# Reshaping a nanobody against a Bacteroides RelE/ParE family toxin

The target was a RelE/ParE family toxin from a type II toxin-antitoxin system of Bacteroides, and the binder was a 119-residue nanobody.

Target sequence: MEIVWLASAIEDFVSLLEKVDSLFGKAVATKVKYKISSHINLLASFPCMGMRDFYFSDDKYDVRYLINTPNVIYYAISRNEILIISILDTRQSPEMIRHTIAEILKQSR

Starting nanobody: EVQLVESGGGLVQAGGSLRLSCAASGFTSSRYEDGWYRQAPGKQRVVVASIDESGTTGYANSVKGRFTISRDNAKNTVYLQMNSLKPEDTAVYYCARDIWTGGGFRQSWGQGTQVTVSS

Modelled complex:
Amino acid sequence: MEIVWLASAIEDFVSLLEKVDSLFGKAVATKVKYKISSHINLLASFPCMGMRDFYFSDDKYDVRYLINTPNVIYYAISRNEILIISILDTRQSPEMIRHTIAEILKQSR
Amino acid sequence: EVQLVESGGGLVQAGGSLRLSCAASGFTSSRYEDGWYRQAPGKQRVVVASIDESGTTGYANSVKGRFTISRDNAKNTVYLQMNSLKPEDTAVYYCARDIWTGGGFRQSWGQGTQVTVSS
Repeated sequence: MEIVWLASAIEDFVSLLEKVDSLFGKAVATKVKYKISSHINLLASFPCMGMRDFYFSDDKYDVRYLINTPNVIYYAISRNEILIISILDTRQSPEMIRHTIAEILKQSR
Repeated sequence: EVQLVESGGGLVQAGGSLRLSCAASGFTSSRYEDGWYRQAPGKQRVVVASIDESGTTGYANSVKGRFTISRDNAKNTVYLQMNSLKPEDTAVYYCARDIWTGGGFRQSWGQGTQVTVSS
């Protein structure tokens, strides 16, 4: 299946890597980049490997997430595409995570 | 589309040196970063060294002081100079280019080149 990144997910990934580079240096940022990207790339072969998010899923969209500690990677399966929605820090409140995902999904309509 | 071709692998004795090359072809007008990765038999592929578009480098602890990543922008080629090689450096070495575009984040990979270090 094709993996398509929403602009929100690109912005999240860039911001995450810049933060890691600032705090821990380039080598650590490169490791984190590889860990997240290789985890996402598995979705091309295993689109259903993530946990289903029943709050956001409906008949049209199968919304799921991958745990890549300390981050969560939200994605949706739609037709023949995997949409990478957002990459969020799991130490945020569940309400902030839900608000963020809700706003992104509303905009992608 | 970016295509990557590695070369320079081979058999070398411990303490020896090799220089790997990764020739990139195709269009890269966006933000990108290059890296060398290796995969030893039965192990996961891991990052060895990276270089961003501004020339800032990073190294895995196991290779610091022995390996040097560099880039020749005129030739669109990335190098890995490997000195003081150890049997533990035996692996297939891959280069990759990470590309940030309006359509997302993508990685392009080479086919890999074998490095074997004999004791």

Residues are numbered sequentially along each chain, not by an antibody scheme. All structures and binding outcomes here were computed, and none was measured.

The site was largely helical, with a hydrophobic patch (target Phe13, Val14 and Leu17), two lysines (Lys26 and Lys33), Tyr34 and a neighboring strand bearing Trp5. From the binder's third complementarity-determining loop, CDR3, Trp100 covered the patch and Phe105 lay against target Trp5, Phe13, Lys33 and Ser37. Binder Glu33, Asp52 and Asp98 formed salt bridges to the lysines, while framework residues met target Thr30, Lys31 and Tyr34.

Each variant was built on the best design so far and compared with it. Its mutations were carried forward only if the prediction improved.

## W100Y/G102V/G103R

In CDR3, Trp100 rested on target Phe13, Val14 and Leu17, while binder Gly102 and Gly103 grazed target Ile10 and Trp5, respectively. In the W100Y/G102V/G103R variant, predicted binding was stronger, and all three mutations were kept.

Tyr100 gave up target Leu17 but held the rest of the patch and hydrogen-bonded to target Lys33. Val102 made a backbone-to-backbone hydrogen bond with target Trp5, and Arg103 brushed the same strand. Elsewhere, binder Ser50 switched its hydrogen bond from target Thr30 to Lys26. The new bonds and a less flexible loop may have helped, but no single mutation could be credited.

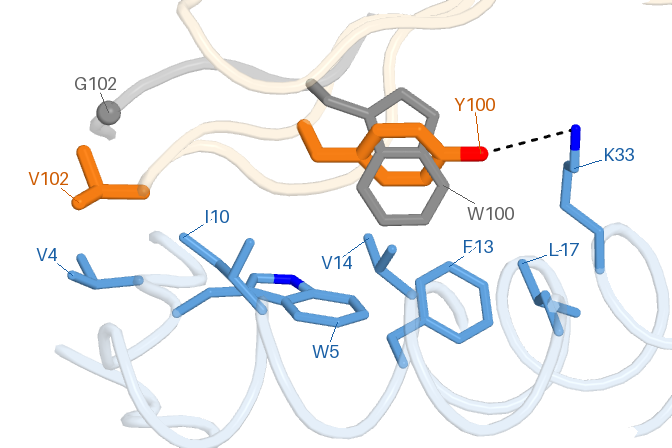
W100Y and G102V near target Trp5, Phe13, Val14 and Lys33, with old side chains gray, new ones orange and target residues blue. Dashes in these pictures mark polar contacts in a single prediction; the discussion ignores those that don't recur across predictions.

## G104M

Gly104 in CDR3 made only glancing contact with target Trp5. On this prediction, G104M would make binding far weaker.

Met104 merely skimmed target Trp5 and Ile10, and the binder shifted, losing its Ser50 hydrogen bond to target Lys26. The loop may have needed glycine's small size or backbone freedom.

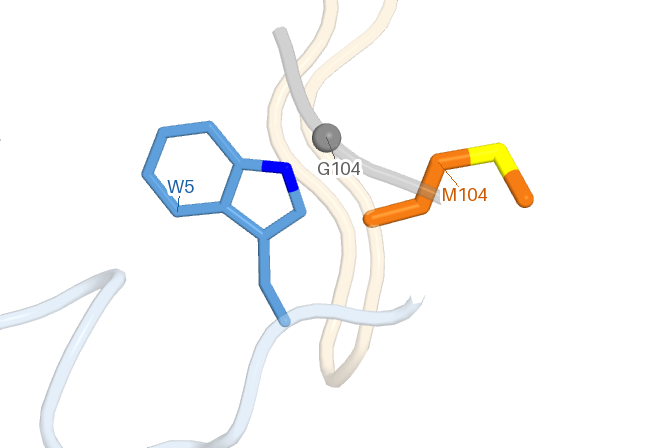
G104M beside target Trp5.

## E33S/T101S/F105L

Glu33 in CDR1 paired with target Lys26 and Lys33. In CDR3, Thr101 grazed target Trp5 and Ile10, and Phe105 leaned on target Lys33 and Tyr34. In silico, E33S/T101S/F105L sharply lowered affinity.

The variant could not be placed reliably on the target. Losing the acid or the aromatic ring was a plausible cause, though neither was tested alone.

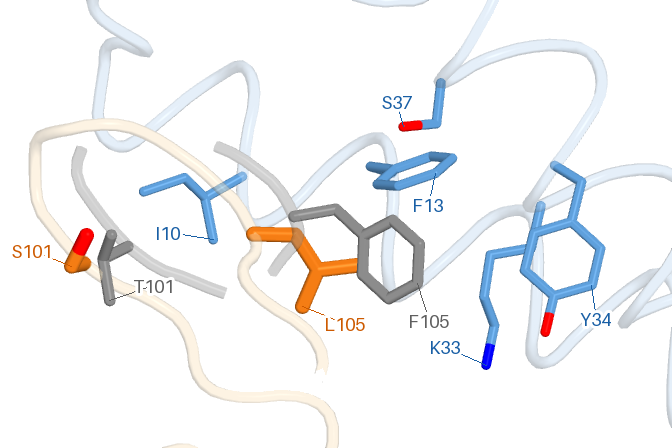
F105L and T101S laid onto the earlier design's pose, near target Ile10, Phe13, Lys33 and Tyr34.

## D52S/E53S

In the best design so far, Asp52 in CDR2 sat close to the like-charged target Glu18, and binder Glu53 had no stable partner. The D52S/E53S variant was predicted to associate more readily with the target and was carried forward.

Neither serine made a lasting contact. The gain probably came from removing negative charge near target Glu18, since easing repulsion can help without adding any bond.

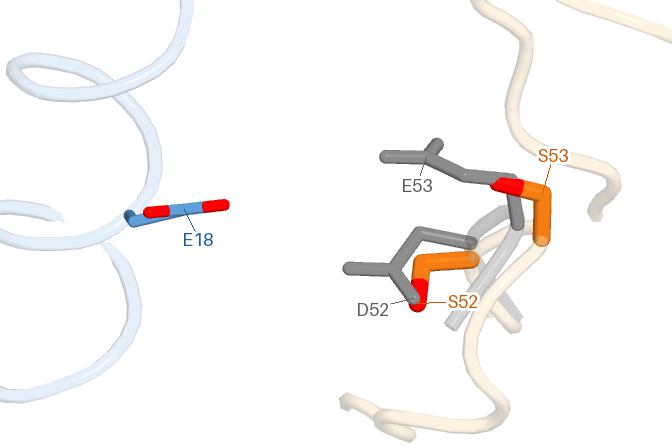
D52S and E53S with target Glu18.

## R103H/F105E

Binder Arg103 now formed a salt bridge with target Glu2, and Phe105 nestled against target Phe13, Lys33 and Tyr34. With R103H/F105E, modelled binding was far weaker.

No dependable pose emerged. Histidine, mostly neutral, would replace arginine's charge poorly, and glutamate would put a charge where a hydrophobic ring had been.

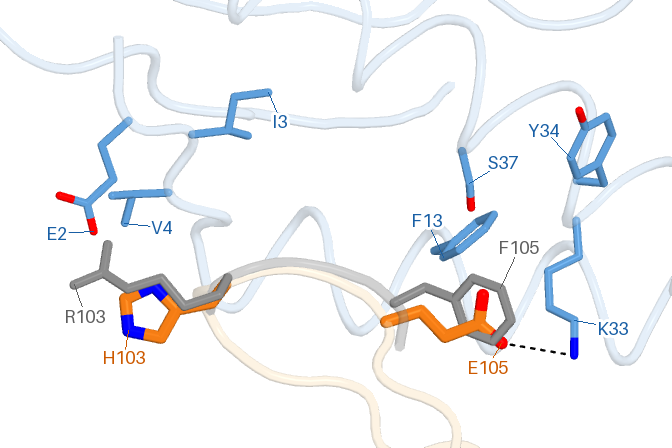
F105E and R103H with target Glu2, Phe13, Lys33 and Tyr34.

## E33S/V102S/F105L

Binder Glu33 bridged the two target lysines, Val102 bonded to the backbone of target Trp5, and Phe105 met target Phe13, Lys33 and Tyr34. The prediction was that E33S/V102S/F105L would weaken binding.

Ser102 preserved the backbone bond, which therefore did not require valine. However, Ser33 found no steady partner, Leu105 reached only target Lys33, and binder Tyr100 lost its hydrogen bond. Any of these losses could have contributed.

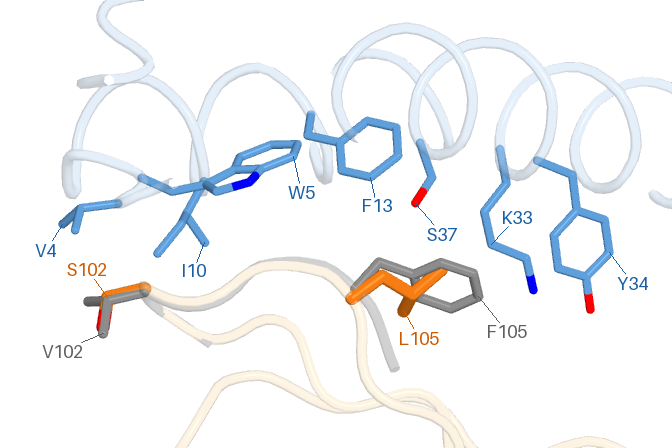
V102S and F105L with target Trp5, Phe13, Lys33 and Tyr34.

## R31H/T101M/R103I

Arg31 in CDR1 lay against target Val14. In CDR3, Thr101 skimmed target Trp5 and Ile10, and Arg103 paired with target Glu2. R31H/T101M/R103I greatly reduced computed affinity.

His31 met target Ile10 instead, Met101 gained nothing from its length, and Ile103 could not make the salt bridge. That loss, along with the loss of binder Tyr100's bond to target Lys33, may explain the decline.

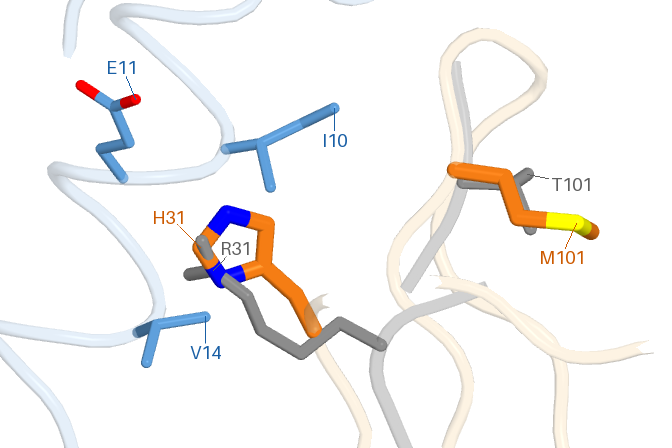
R31H and T101M near target Ile10, Glu11 and Val14.

## G104D

Binder Gly104 lay just within reach of target Trp5. The G104D variant was predicted to associate far less readily.

Its placement was uncertain. With both a hydrophobic and an acidic replacement faring badly, the likely problem was having a side chain here at all.

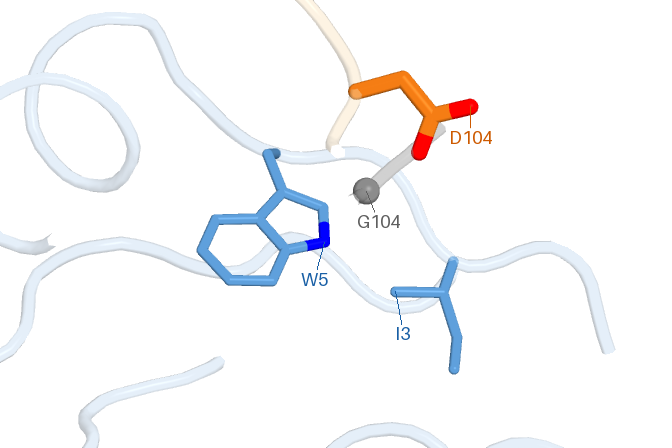
G104D near target Ile3 and Trp5.

## G58A/Y100H

Gly58 in CDR2 brushed target Asp21 and Lys26, while binder Tyr100 covered target Phe13 and Val14 and bonded to Lys33. In the G58A/Y100H variant, predicted binding was much weaker.

There was no trustworthy pose to interpret. Histidine may have been too short to do both of tyrosine's jobs, although the alanine could also have been responsible.

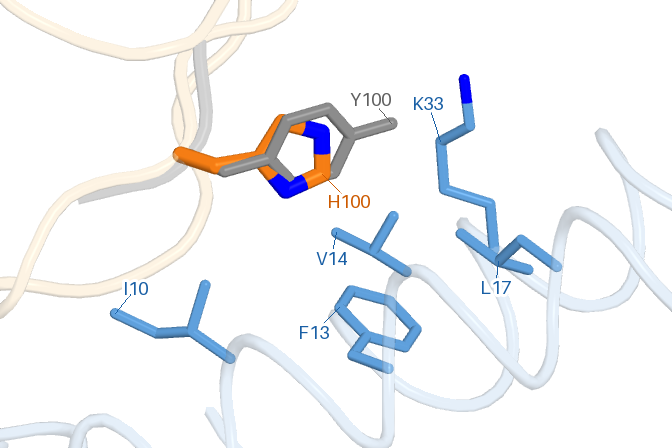
Y100H among target Phe13, Val14, Leu17 and Lys33.

## S50D/R103Y/G104I

Ser50 in CDR2 hydrogen-bonded to target Lys26. In CDR3, Arg103 paired with target Glu2 and Gly104 grazed target Trp5. By this calculation, S50D/R103Y/G104I would weaken binding greatly.

The model did not settle on a binding arrangement. Replacing Gly104 had already been costly alone, so the result said little about the other two mutations.

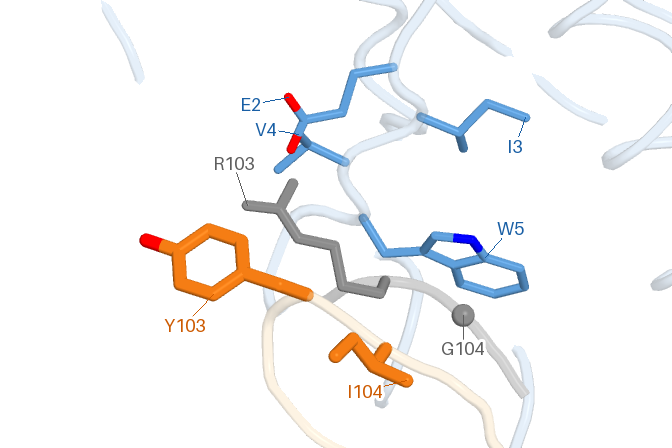
R103Y and G104I laid onto the earlier design's pose, beside target Glu2, Ile3, Val4 and Trp5.

## V102G/R103G/Q107E

Binder Val102 and Arg103 held target Trp5 and Glu2, while Gln107, also in CDR3, rested against target Tyr34 and hydrogen-bonded to it. In silico, V102G/R103G/Q107E lowered affinity steeply.

The restored glycines lost the backbone bond and the salt bridge. Glu107 gained a salt bridge to target Lys33, but binder Glu33 and Tyr100 lost their bonds to that lysine. The new charge pair apparently could not repay these losses.

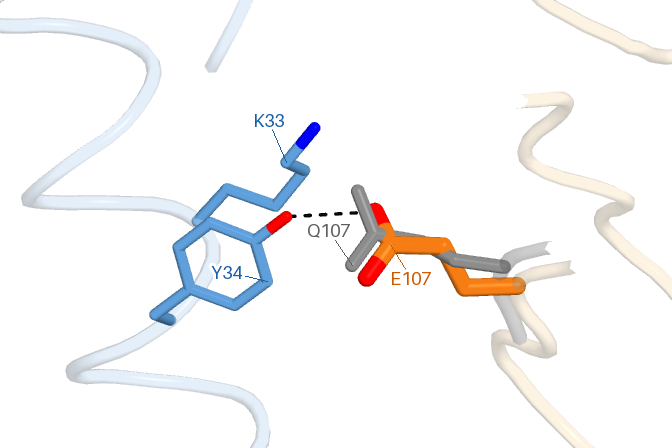
Q107E with target Lys33 and Tyr34.

## Q107E

Here only binder Gln107, the partner of target Tyr34, changed. The Q107E variant was predicted to associate less readily.

Glu107 kept the contacts with target Tyr34, yet binder Glu33 and Tyr100 again lost their bonds to target Lys33. An extra acid seemed to disturb the network around that lysine. The larger drop in the preceding variant suggested that the two glycines had carried a cost of their own.

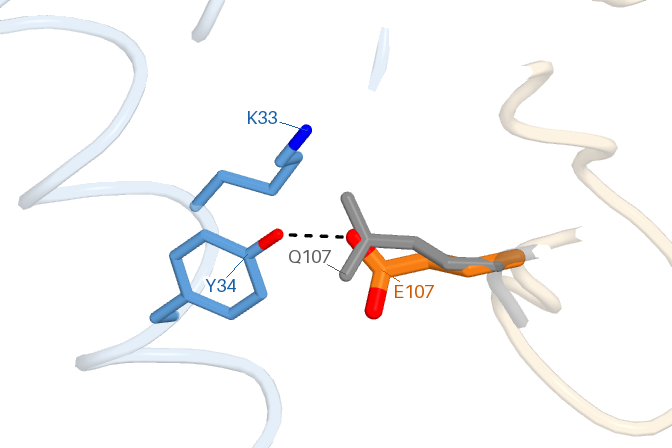
The single mutation Q107E beside target Lys33 and Tyr34.

## G58Y/Y59Q

In CDR2, Gly58 lightly touched target Asp21 and Lys26, and Tyr59 grazed the same lysine. With G58Y/Y59Q, modelled binding was far weaker.

No reliable complex was obtained, and such faint original contacts did not explain the result. A change in the loop's own shape was one possibility.

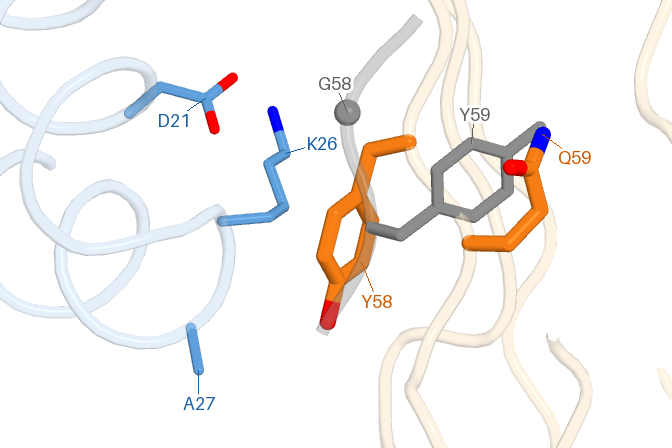
G58Y and Y59Q near target Asp21, Lys26 and Ala27.

## T101S

Binder Thr101 made only light contact with target Trp5 and Ile10. On this prediction, T101S would make binding stronger, and the variant became the best design so far.

Ser101 made the same light contacts, which left the gain unexplained. Dropping threonine's methyl group perhaps let CDR3 settle more easily. In hindsight, the drop with E33S/T101S/F105L more likely came from its other two mutations.

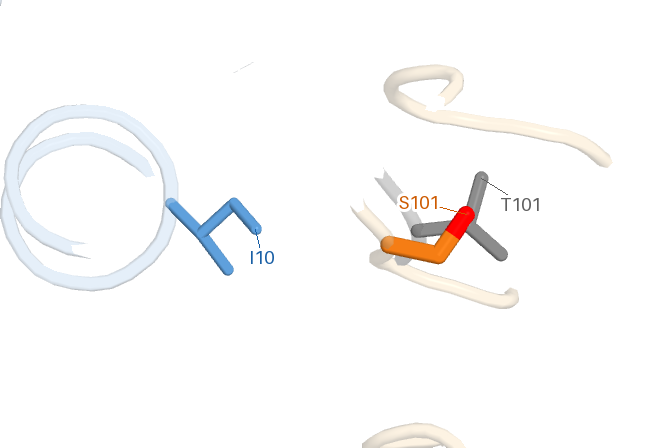
T101S beside target Ile10.

## Y59D/S101L

Binder Tyr59 skirted target Lys26, and Ser101 brushed target Trp5 and Ile10. Y59D/S101L cut computed affinity severely.

The binder's position was left unresolved. Leucine may have crowded a site where serine had outperformed threonine, or losing the tyrosine may have unsettled CDR2.

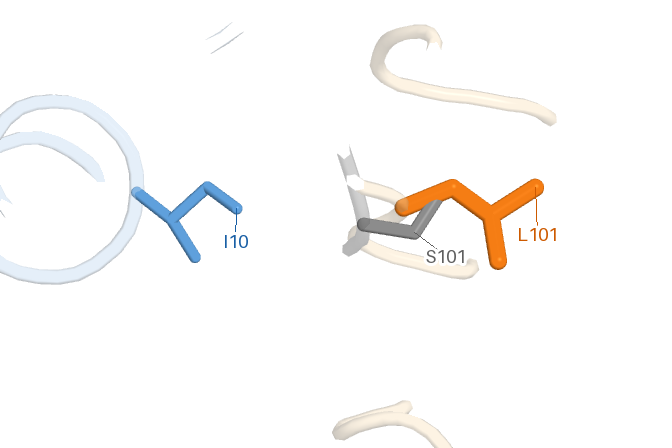
S101L beside target Ile10.

## Y100W/S101T/V102G

These mutations restored three starting residues. Binder Tyr100 had engaged target Phe13, Val14 and Lys33, Ser101 had grazed target Trp5 and Ile10, and Val102 had bonded to the target's strand. The Y100W/S101T/V102G variant was predicted to associate much less readily.

It yielded no credible pose. The result supported the value of the reshaped CDR3 segment as a whole, without ranking its parts.

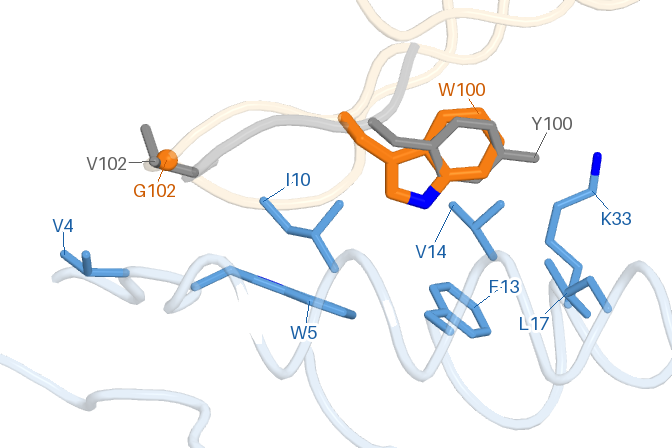
Y100W and V102G with target Trp5, Phe13, Val14 and Lys33.

## Y59F/Y100N/G104E

Binder Tyr59 and Gly104 lightly touched target Lys26 and Trp5, respectively, while Tyr100 spanned the hydrophobic patch and target Lys33. In the Y59F/Y100N/G104E variant, predicted binding was far weaker.

New contacts could not be assigned with confidence. Asparagine lacks a ring to cover the patch, and binder Gly104 was again replaced, so either change might have sufficed.

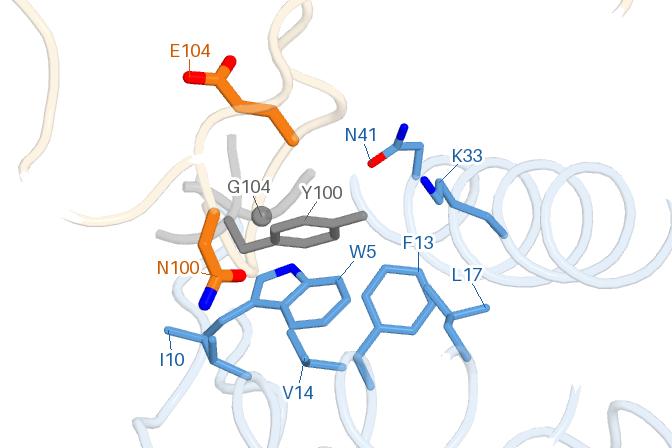
Y100N and G104E laid onto the earlier design's pose, near target Trp5, Phe13, Val14 and Lys33.

## G58A/S101T/F105Y

Binder Gly58 grazed target Lys26, Ser101 skimmed target Trp5 and Ile10, and Phe105 sat among target Phe13, Lys33, Tyr34 and Ser37. According to the model, G58A/S101T/F105Y would make binding much weaker.

Ala58 made fuller contact with target Lys26, but Tyr105 lost target Phe13, and binder Tyr100 lost its hydrogen bond. The added hydroxyl may have displaced the ring, though the variant also undid the favorable T101S.

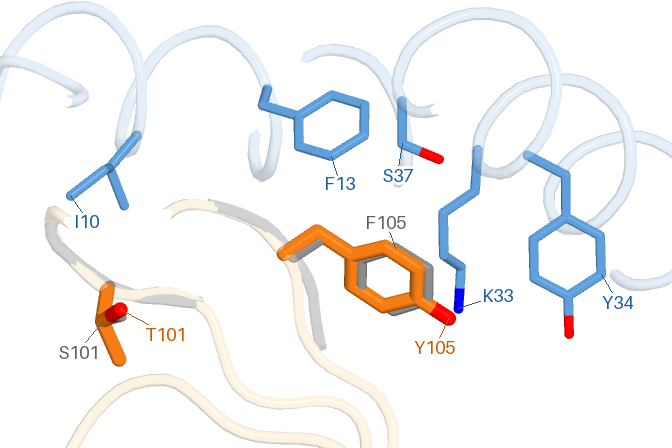
F105Y and S101T with target Ile10, Phe13, Lys33, Tyr34 and Ser37.

## G58R/Y100E/V102M

Binder Gly58 bordered target Lys26, Tyr100 engaged target Phe13, Val14 and Lys33, and Val102 bonded to target Trp5. In silico, G58R/Y100E/V102M lowered affinity greatly.

The pose was too uncertain to read. Arginine might have been repelled by target Lys26, and glutamate would be a poor cover for the hydrophobic patch.

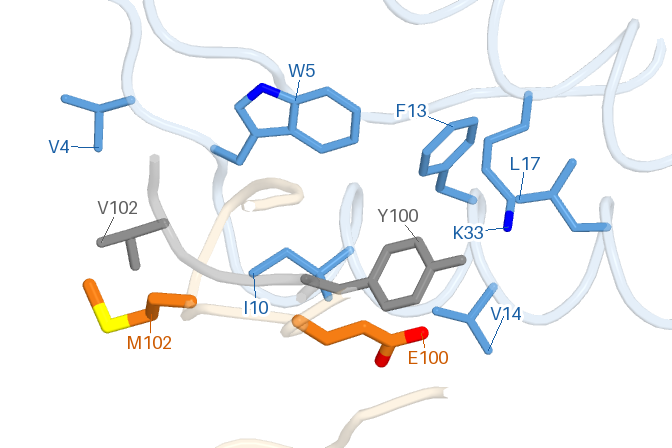
Y100E and V102M laid onto the earlier design's pose, near target Trp5, Phe13, Val14 and Lys33.

## The final design

The best design overall carried D52S/E53S/W100Y/T101S/G102V/G103R. It was predicted to bind far better than the starting nanobody, with a confidently modelled interface.

Final sequence: EVQLVESGGGLVQAGGSLRLSCAASGFTSSRYEDGWYRQAPGKQRVVVASISSSGTTGYANSVKGRFTISRDNAKNTVYLQMNSLKPEDTAVYYCARDIYSVRGFRQSWGQGTQVTVSS

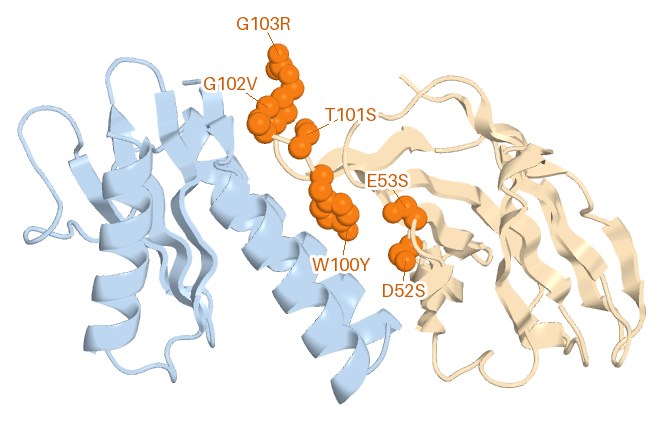
The whole final complex, with the target pale blue, the binder pale orange and side chains that differ from the start as orange spheres.

## What this target wants from a binder

The predictions favored two aromatic anchors in CDR3. Tyrosine at 100 covered target Phe13 and Val14 while hydrogen-bonding to Lys33, and every variant seen to lose that bond fared worse. Phenylalanine at 105 fitted among target Phe13, Lys33, Tyr34 and Ser37. Between the anchors, the favored loop had a small serine at 101, valine at 102 with its backbone bonded to target Trp5, arginine at 103 and glycine at 104.

Around this core, the predictions favored well-placed polar groups. Binder Glu33 paired with target Lys26 and Lys33, supported by binder Ser50 at the first lysine and Asp98 at the second. Binder Arg31 paired with target Glu11, and neutral Gln107 bonded to target Tyr34. Framework Val47 added nonpolar contact with target Lys26, Ala27 and Thr30.

The clearest things to avoid were replacing binder Gly104, placing an acid at 107, and keeping the acidic pair at 52 and 53 near target Glu18. Bulky residues at 101 and replacements for binder Glu33, Gly58, Tyr59, Tyr100, Arg103 or Phe105 also went with weaker predicted binding, but only in combinations, so their individual costs remained uncertain.